The starting design was an 82-residue helical minibinder that lay with its first and fourth helices against YghW, an uncharacterized protein from Escherichia coli O6:H1.

Target sequence: MNNHFGKGLMAGLKATHADSAVNVTKFCADYKRGFVLGYSHRMYEKTGDRQLSAWEAGILTRRYGLDKEMVMDFFRENNSCSTLRFFMAGYRLEN

Starting binder sequence: SMVEDAFAVLRAIGFYPNISPELVRTLTDLIRRVGRMVERGESSEDIDRVVNEAVEYVVRNFRISPELLQLLEALASVLRNN

Co-folded model of the target and the binder:
Amino acid sequence: MNNHFGKGLMAGLKATHADSAVNVTKFCADYKRGFVLGYSHRMYEKTGDRQLSAWEAGILTRRYGLDKEMVMDFFRENNSCSTLRFFMAGYRLEN
Amino acid sequence: SMVEDAFAVLRAIGFYPNISPELVRTLTDLIRRVGRMVERGESSEDIDRVVNEAVEYVVRNFRISPELLQLLEALASVLRNN
């Protein structure tokens, strides 16, 4: 019941485009984290591009007022920094 | 449906590098089992028990990072809220 991360995740996974991404600034941080991950994974399903999806997640993390540390570890890979670097590029680029 | 939503979460879990094929199979079997329980009209208490036991099994038998644990709990929530 109190799984706000899961609720956000499902909302993000079901969002069809950027305009349907609800203004989540009114939701708690766990919901926002979930939404960012779900929406970025949907981008991956559409494009097949892991790096682009990580970049989008970085943009949304910053846009929604989340600290990068709340999301970045989902993009940490054992043998590569590439995906995390794209996440950070999106996070730093978004004003 | 609940089953479709659960598989969507499982695909997001599979986004992670180095996910064990055994873990994916275990979670696939769980989703199918809960789907059959829902079809048979089994009680929410029985479904909760099955989901909780499966989560405990996964946590005990696989290396689960804190991030992956959050995704696993999201999957469990979908299965419980059918």

All structures were computer models, and the effects on binding were predicted from them rather than measured.

On binder helix 1, Asp5 and Arg11 formed salt bridges with target Lys14 and Glu45, respectively, while Phe15 nestled among target His41, Tyr44, Arg50 and Phe75. Helix 4 set Leu71 against the target's hydrophobic Phe5, Leu9 and Phe74. Each variant made replacements in the binder, building on the best design so far, and was judged against that design.

## Variant 1

In Tyr16→Phe + Ser77→Asp, the original tyrosine on helix 1 had touched target Phe74, and the serine on helix 4 target Asn3. The pair was predicted to be harmless but offered no gain, so it was not kept. Phe16 preserved the ring contact. Asp77 reached target Met1 and hydrogen-bonded to Asn3, a gain perhaps offset when binder Glu73 lost its backbone hydrogen bond to that residue.

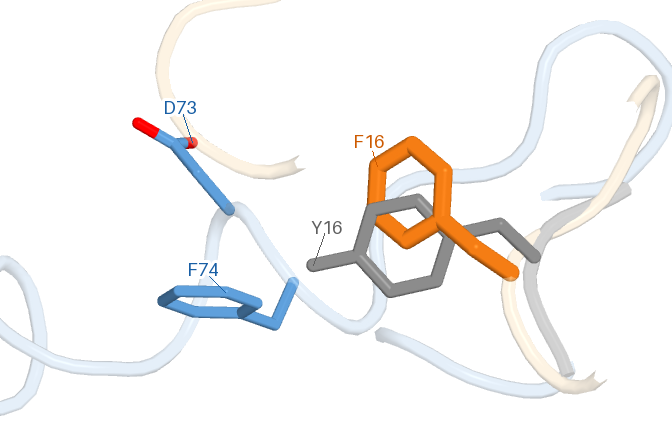
Tyr16→Phe is shown near target Asp73 and Phe74, with the old side chain gray, the new one orange and target residues blue. These views use one predicted model apiece and draw its polar contacts as dashes; the discussion ignores those that don't recur across predictions.

## Variant 2

Tyr16→Phe + Glu67→Pro altered two neighbors of target Phe74; the glutamate, on helix 4, also lay against the like-charged target Asp73. The predicted effect was negative. Proline kept those contacts without the charge, but binder Leu71 shifted from target Phe74 to Leu37, and binder Glu73 lost its hydrogen bond. These changes may have outweighed any relief of repulsion.

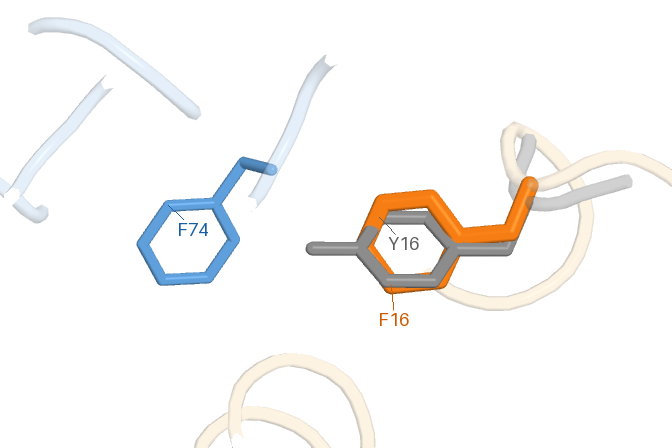
Tyr16→Phe is shown beside target Phe74.

## Variant 3

Tyr16→Phe + Gln70→Met + Ser77→Asp extended the first variant to a helix 4 glutamine that touched target Phe5 and hydrogen-bonded to target Arg33. By the score, it was slightly inferior to the starting design. Met70 touched both partners without that bond, possibly a small cost. Phe16 added contacts with target Leu37, His41 and Phe75, while binder Phe15 lost touch with Phe75.

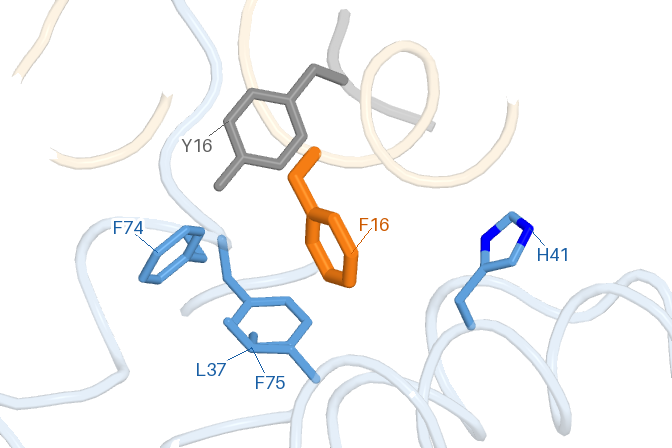
Tyr16→Phe appears among target Leu37, His41, Phe74 and Phe75.

## Variant 4

Tyr16→Phe + Glu39→Arg + Glu42→Ala combined the replacement beside target Phe74 with changes in helix 2 and the following loop, where neither glutamate had a lasting target contact. The combination was predicted to be helpful, and all three replacements were carried forward.

Phe16 lay against target Leu37, Phe74 and Phe75, a nonpolar patch that plausibly suited a ring without a hydroxyl. Yet it had brought no gain in earlier combinations. Arg39 and Ala42 stayed off the interface, but may have contributed by making the binder less negative.

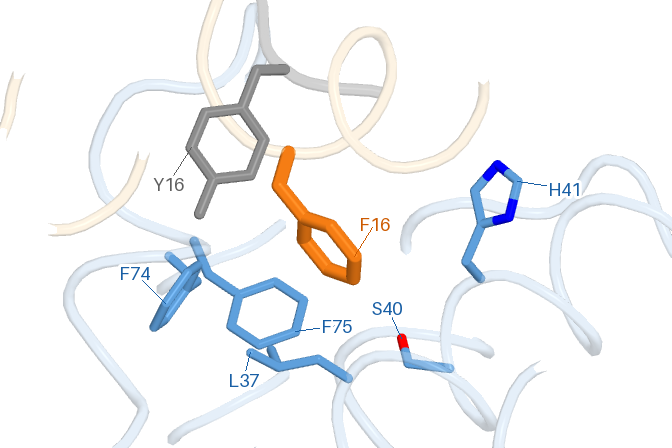
Tyr16→Phe is drawn with target Leu37, Ser40, His41, Phe74 and Phe75.

## Variant 5

Gly14→Gln + Gln70→Met replaced a helix 1 glycine with no regular partner and the glutamine beside target Phe5 and Arg33. The model rated this variant more likely to bind, and it became the best design so far.

Met70 spanned target Phe5, Arg33 and Phe74, binder Ala74 also met Phe5, and Gln14 grazed target Arg50. Methionine suits aromatic surroundings, but it had not helped in variant 3. The gain may have depended on its new reach to Phe74, or on glutamine steadying the helix.

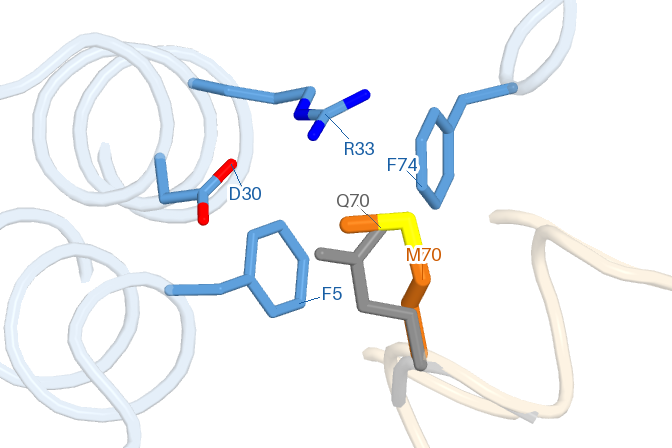
Gln70→Met is shown with target Phe5, Asp30, Arg33 and Phe74.

## Variant 6

Glu67→Pro + Ser77→Asp changed the residues facing target Asp73 and Phe74 at one end of helix 4 and target Asn3 at the other. Together they were predicted to be harmful. Both new residues retained those partners, and binder Ser65 gained a hydrogen bond to target Glu77. However, binder Met70 parted from target Arg33 and binder Ala74 from target Phe5, suggesting a looser fit in mid-helix.

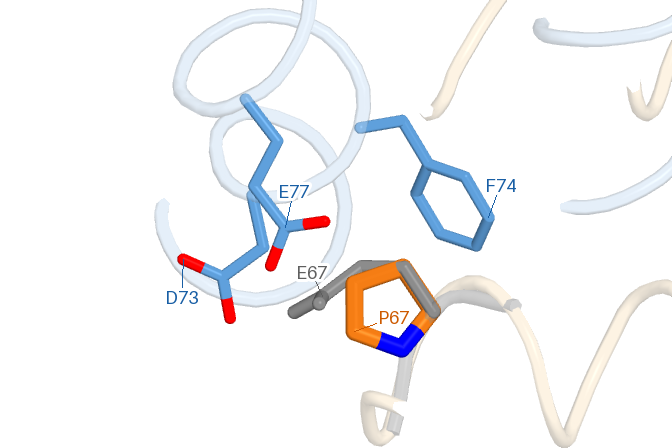
Glu67→Pro appears beside target Asp73, Phe74 and Glu77.

## Variant 7

Pro21→Asp + Arg32→Glu + Ser77→Asp replaced two helix 2 residues outside the interface and the serine next to target Asn3. The result was inferior by the score. Asp77 touched Asn3 without a hydrogen bond, and binder Ala74 again left target Phe5. Added negative charge may have mattered, but the contacts gave no clear explanation.

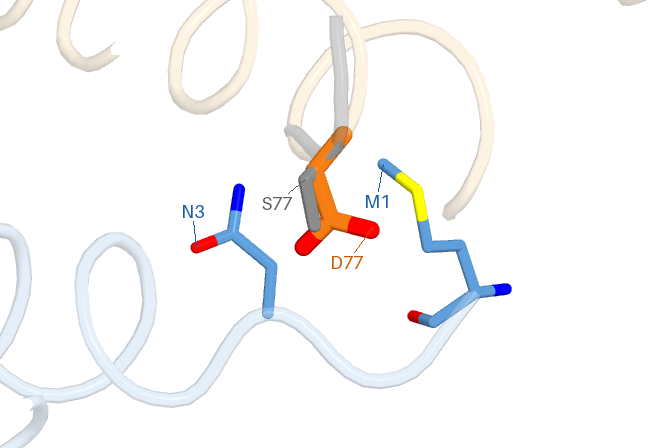
Ser77→Asp is shown near target Met1 and Asn3.

## Variant 8

Pro17→Ser + Ser77→Asp paired the same replacement near target Asn3 with one in the loop after helix 1, where the proline no longer had a steady partner. The predicted effect was positive, and both were kept. Asp77 hydrogen-bonded to Asn3, while Ser17 brushed target Glu77. The same bond had formed earlier without benefit, so a more flexible loop may have contributed.

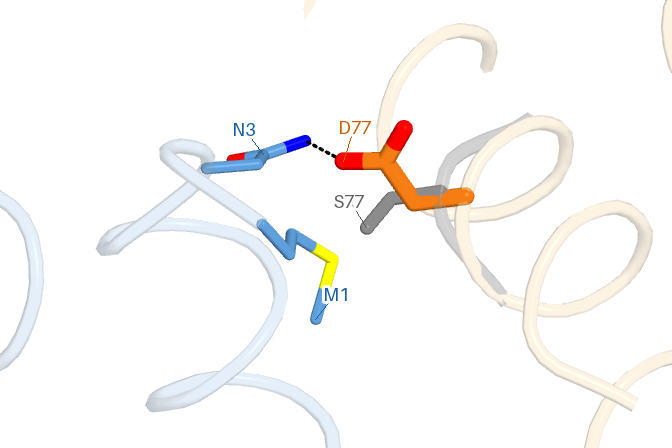
Target Met1 and Asn3 are drawn beside Ser77→Asp.

## Variant 9

Arg11→Leu + Met70→Asp replaced the arginine paired with target Glu45 and the methionine lying across target Phe5, Arg33 and Phe74. Predicted binding was essentially unchanged, and neither was adopted. Leu11 only skimmed target His41 and Glu45. Asp70 gave up Phe74 but formed a salt bridge with Arg33, which, with new backbone hydrogen bonds to target Asn78, may have balanced the losses.

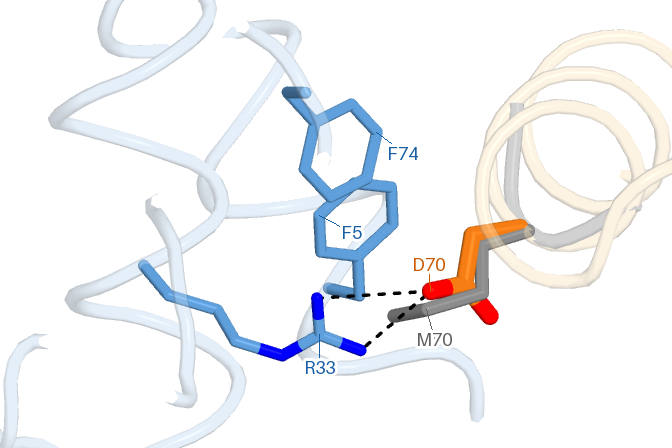
Met70→Asp is shown with target Phe5, Arg33 and Phe74.

## Variant 10

Phe16→Gln + Asp77→Leu removed the ring seated against target Leu37, Phe74 and Phe75, along with a hydrogen bond to target Asn3. By the model, this variant was far less likely to bind. Gln16 made only glancing contacts, whereas Leu77 rested against target Asn3, Gly6 and Lys7. A polar amide probably filled the hydrophobic patch poorly, although neither replacement was tested alone.

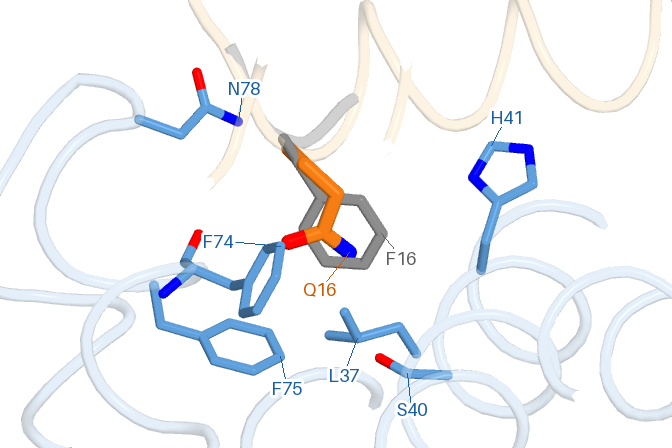
Phe16→Gln appears with target Leu37, His41, Phe74, Phe75 and Asn78.

## Variant 11

In Asn18→Gly + Leu68→Met + Met70→Ser, the loop asparagine had hydrogen-bonded to the backbone of target Asn78. On helix 4, the leucine had no persistent partner, and the methionine touched target Phe5, Arg33 and Phe74. The set was predicted to be harmful.

Ser70 reached only Phe5, Gly18 scarcely met target Asn79, and Met68 stayed clear of the target. Binder Phe15 also lost backbone hydrogen bonds. The smaller residues may have both thinned the interface and loosened the loop.

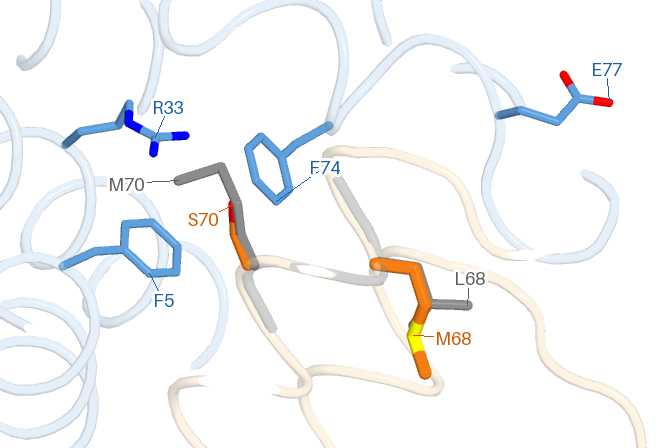
Met70→Ser + Leu68→Met is drawn with target Phe5, Arg33, Phe74 and Glu77.

## Variant 12

Glu73→Ser + Asp77→Ser exchanged two helix 4 acids, the first grazing target Asn3 and the second hydrogen-bonded to it. The predicted effect was neutral, and the acids were retained. Ser73 took over hydrogen bonding to Asn3 while Ser77 stayed in contact, suggesting that this edge accepted several polar arrangements.

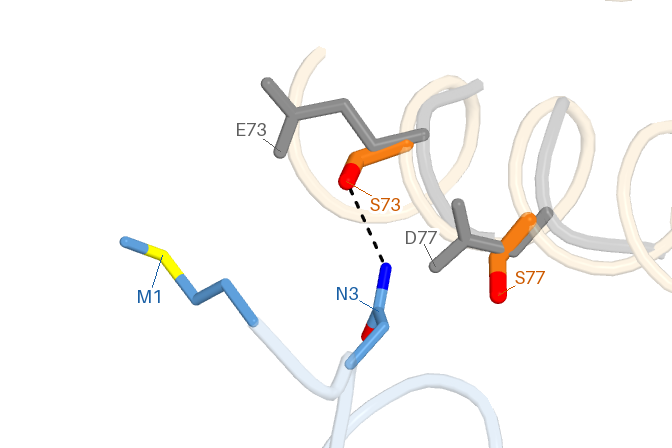
Asp77→Ser + Glu73→Ser is shown near target Met1 and Asn3.

## Variant 13

Ala54→Gly + Glu67→Pro changed a helix 3 alanine outside the interface and the glutamate that touched target Asp73 and Phe74, now also close to target Glu77. This variant was superior by the score, and both replacements were carried forward.

Pro67 kept the contacts without placing an acid beside the target's acids, and binder Phe15 regained target Phe75. Gly54 made no steady contact. Reduced repulsion may have helped, but proline had appeared in two inferior variants, so any benefit seemed to depend on the rest of the binder.

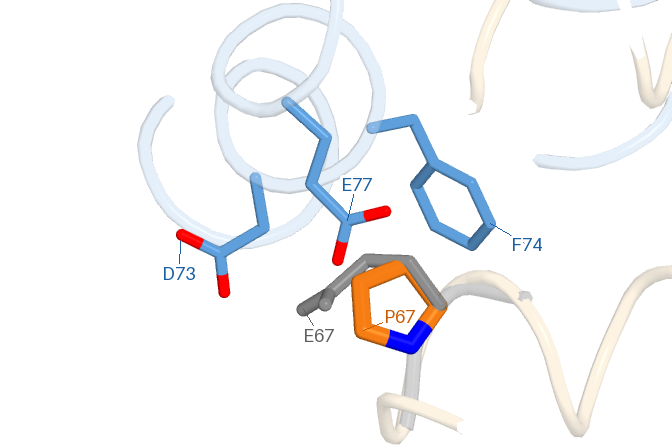
Glu67→Pro is drawn against target Asp73, Phe74 and Glu77.

## Variant 14

Ala12→Ile + Ser65→Lys enlarged a helix 1 residue touching target His41 and a loop residue hydrogen-bonded to target Glu77. Binding became less likely, by the model. Ile12 added contacts with target Leu9 and Leu13, and Lys65 touched Glu77 without the hydrogen bond. Binder Gln14 lost its backbone bond to target Asn78 and binder Phe15 left target Phe75, hinting that extra bulk had displaced helix 1.

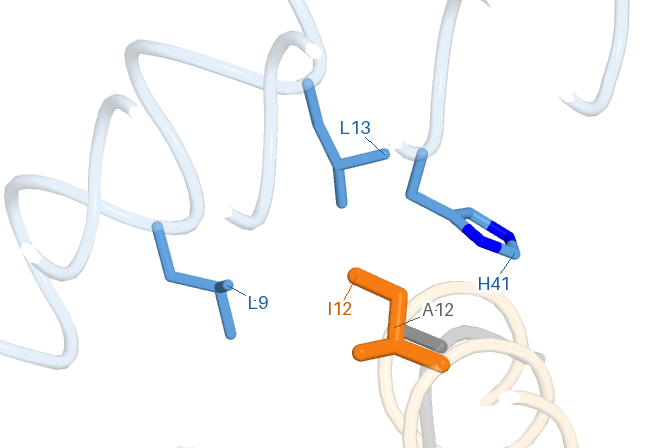
Ala12→Ile appears among target Leu9, Leu13 and His41.

## Variant 15

Pro67→Thr + Met70→Lys replaced two residues that shared target Phe74 and also touched target Asp73 and Phe5, respectively. The pair had a negative predicted effect. Thr67 hydrogen-bonded to target Glu77, and Lys70 formed a salt bridge with target Asp30 but left Phe74. Polar pairs must compete with water, and these may not have repaid the lost packing or the backbone bonds lost by binder Gln14 and Glu73.

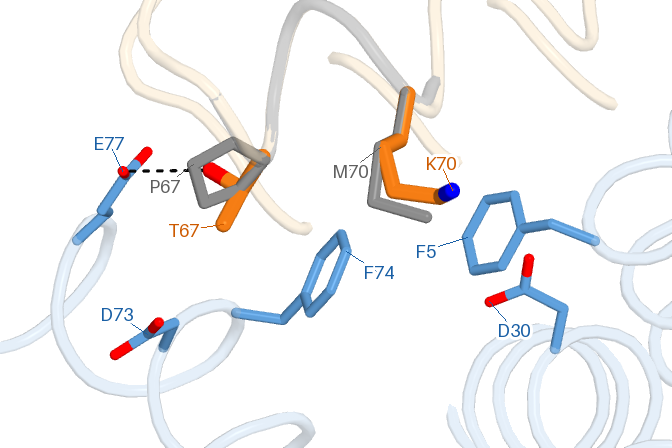
Pro67→Thr + Met70→Lys is shown with target Phe5, Asp30, Asp73, Phe74 and Glu77.

## Variant 16

In Asp5→Trp + Phe15→His + Ser17→Arg, the aspartate had engaged target Met10 and Lys14, the phenylalanine had sat among target His41, Tyr44, Arg50 and Phe75, and the serine had brushed target Glu77 and Asn78. The combination was predicted to be very harmful.

Trp5 kept its neighbors but lost the salt bridge, His15 retained only Tyr44 of its packing partners, and binder Phe16 left target Leu37 and Phe74. Arg17 hydrogen-bonded along the target backbone from Arg76 to Asn78, apparently too little to compensate.

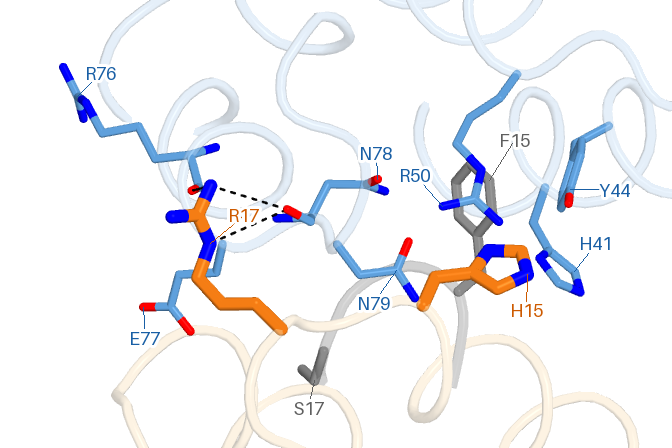
Phe15→His + Ser17→Arg is drawn with target His41, Tyr44, Arg50 and Arg76 through Asn79.

## The final design

Variant 13 was the best overall, far superior to the start by the score and with a confidently predicted interface. It carried Gly14→Gln + Tyr16→Phe + Pro17→Ser + Glu39→Arg + Glu42→Ala + Ala54→Gly + Glu67→Pro + Gln70→Met + Ser77→Asp.

Final binder sequence: SMVEDAFAVLRAIQFFSNISPELVRTLTDLIRRVGRMVRRGASSEDIDRVVNEGVEYVVRNFRISPPLLMLLEALADVLRNN

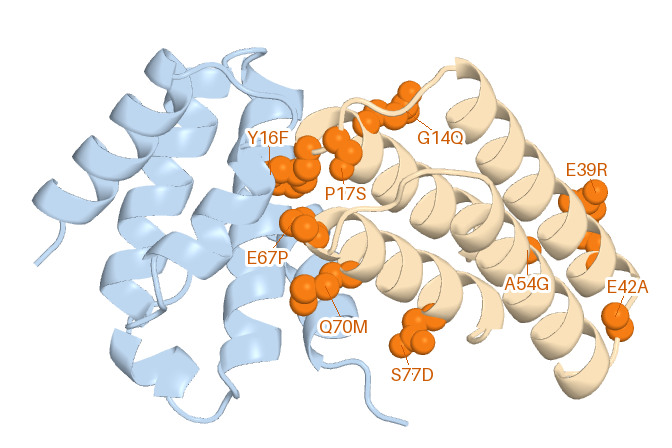
The whole final complex shows the target in pale blue and the binder in pale orange, with side chains that differ from the start as orange spheres.

Because replacements always came in groups, the preferences of single positions remained inferences. The predictions favored a hydrophobic center: binder Phe15 and Phe16 against target Leu37, His41, Tyr44, Phe74 and Phe75, and binder Met70 and Leu71 over target Phe5 and Phe74. Around it, they favored a small residue at binder position 12, an acid at 5 facing target Lys14, a hydrogen-bond donor at 65 facing target Glu77 and, in the final setting only, proline at 67.

The predictions tolerated different polar residues at binder positions 73 and 77, and an aspartate at 70 that paired with target Arg33. They disfavored combinations that put polar residues at 15 or 16, bulk at 12, or serine or lysine at 70, even when new contacts appeared.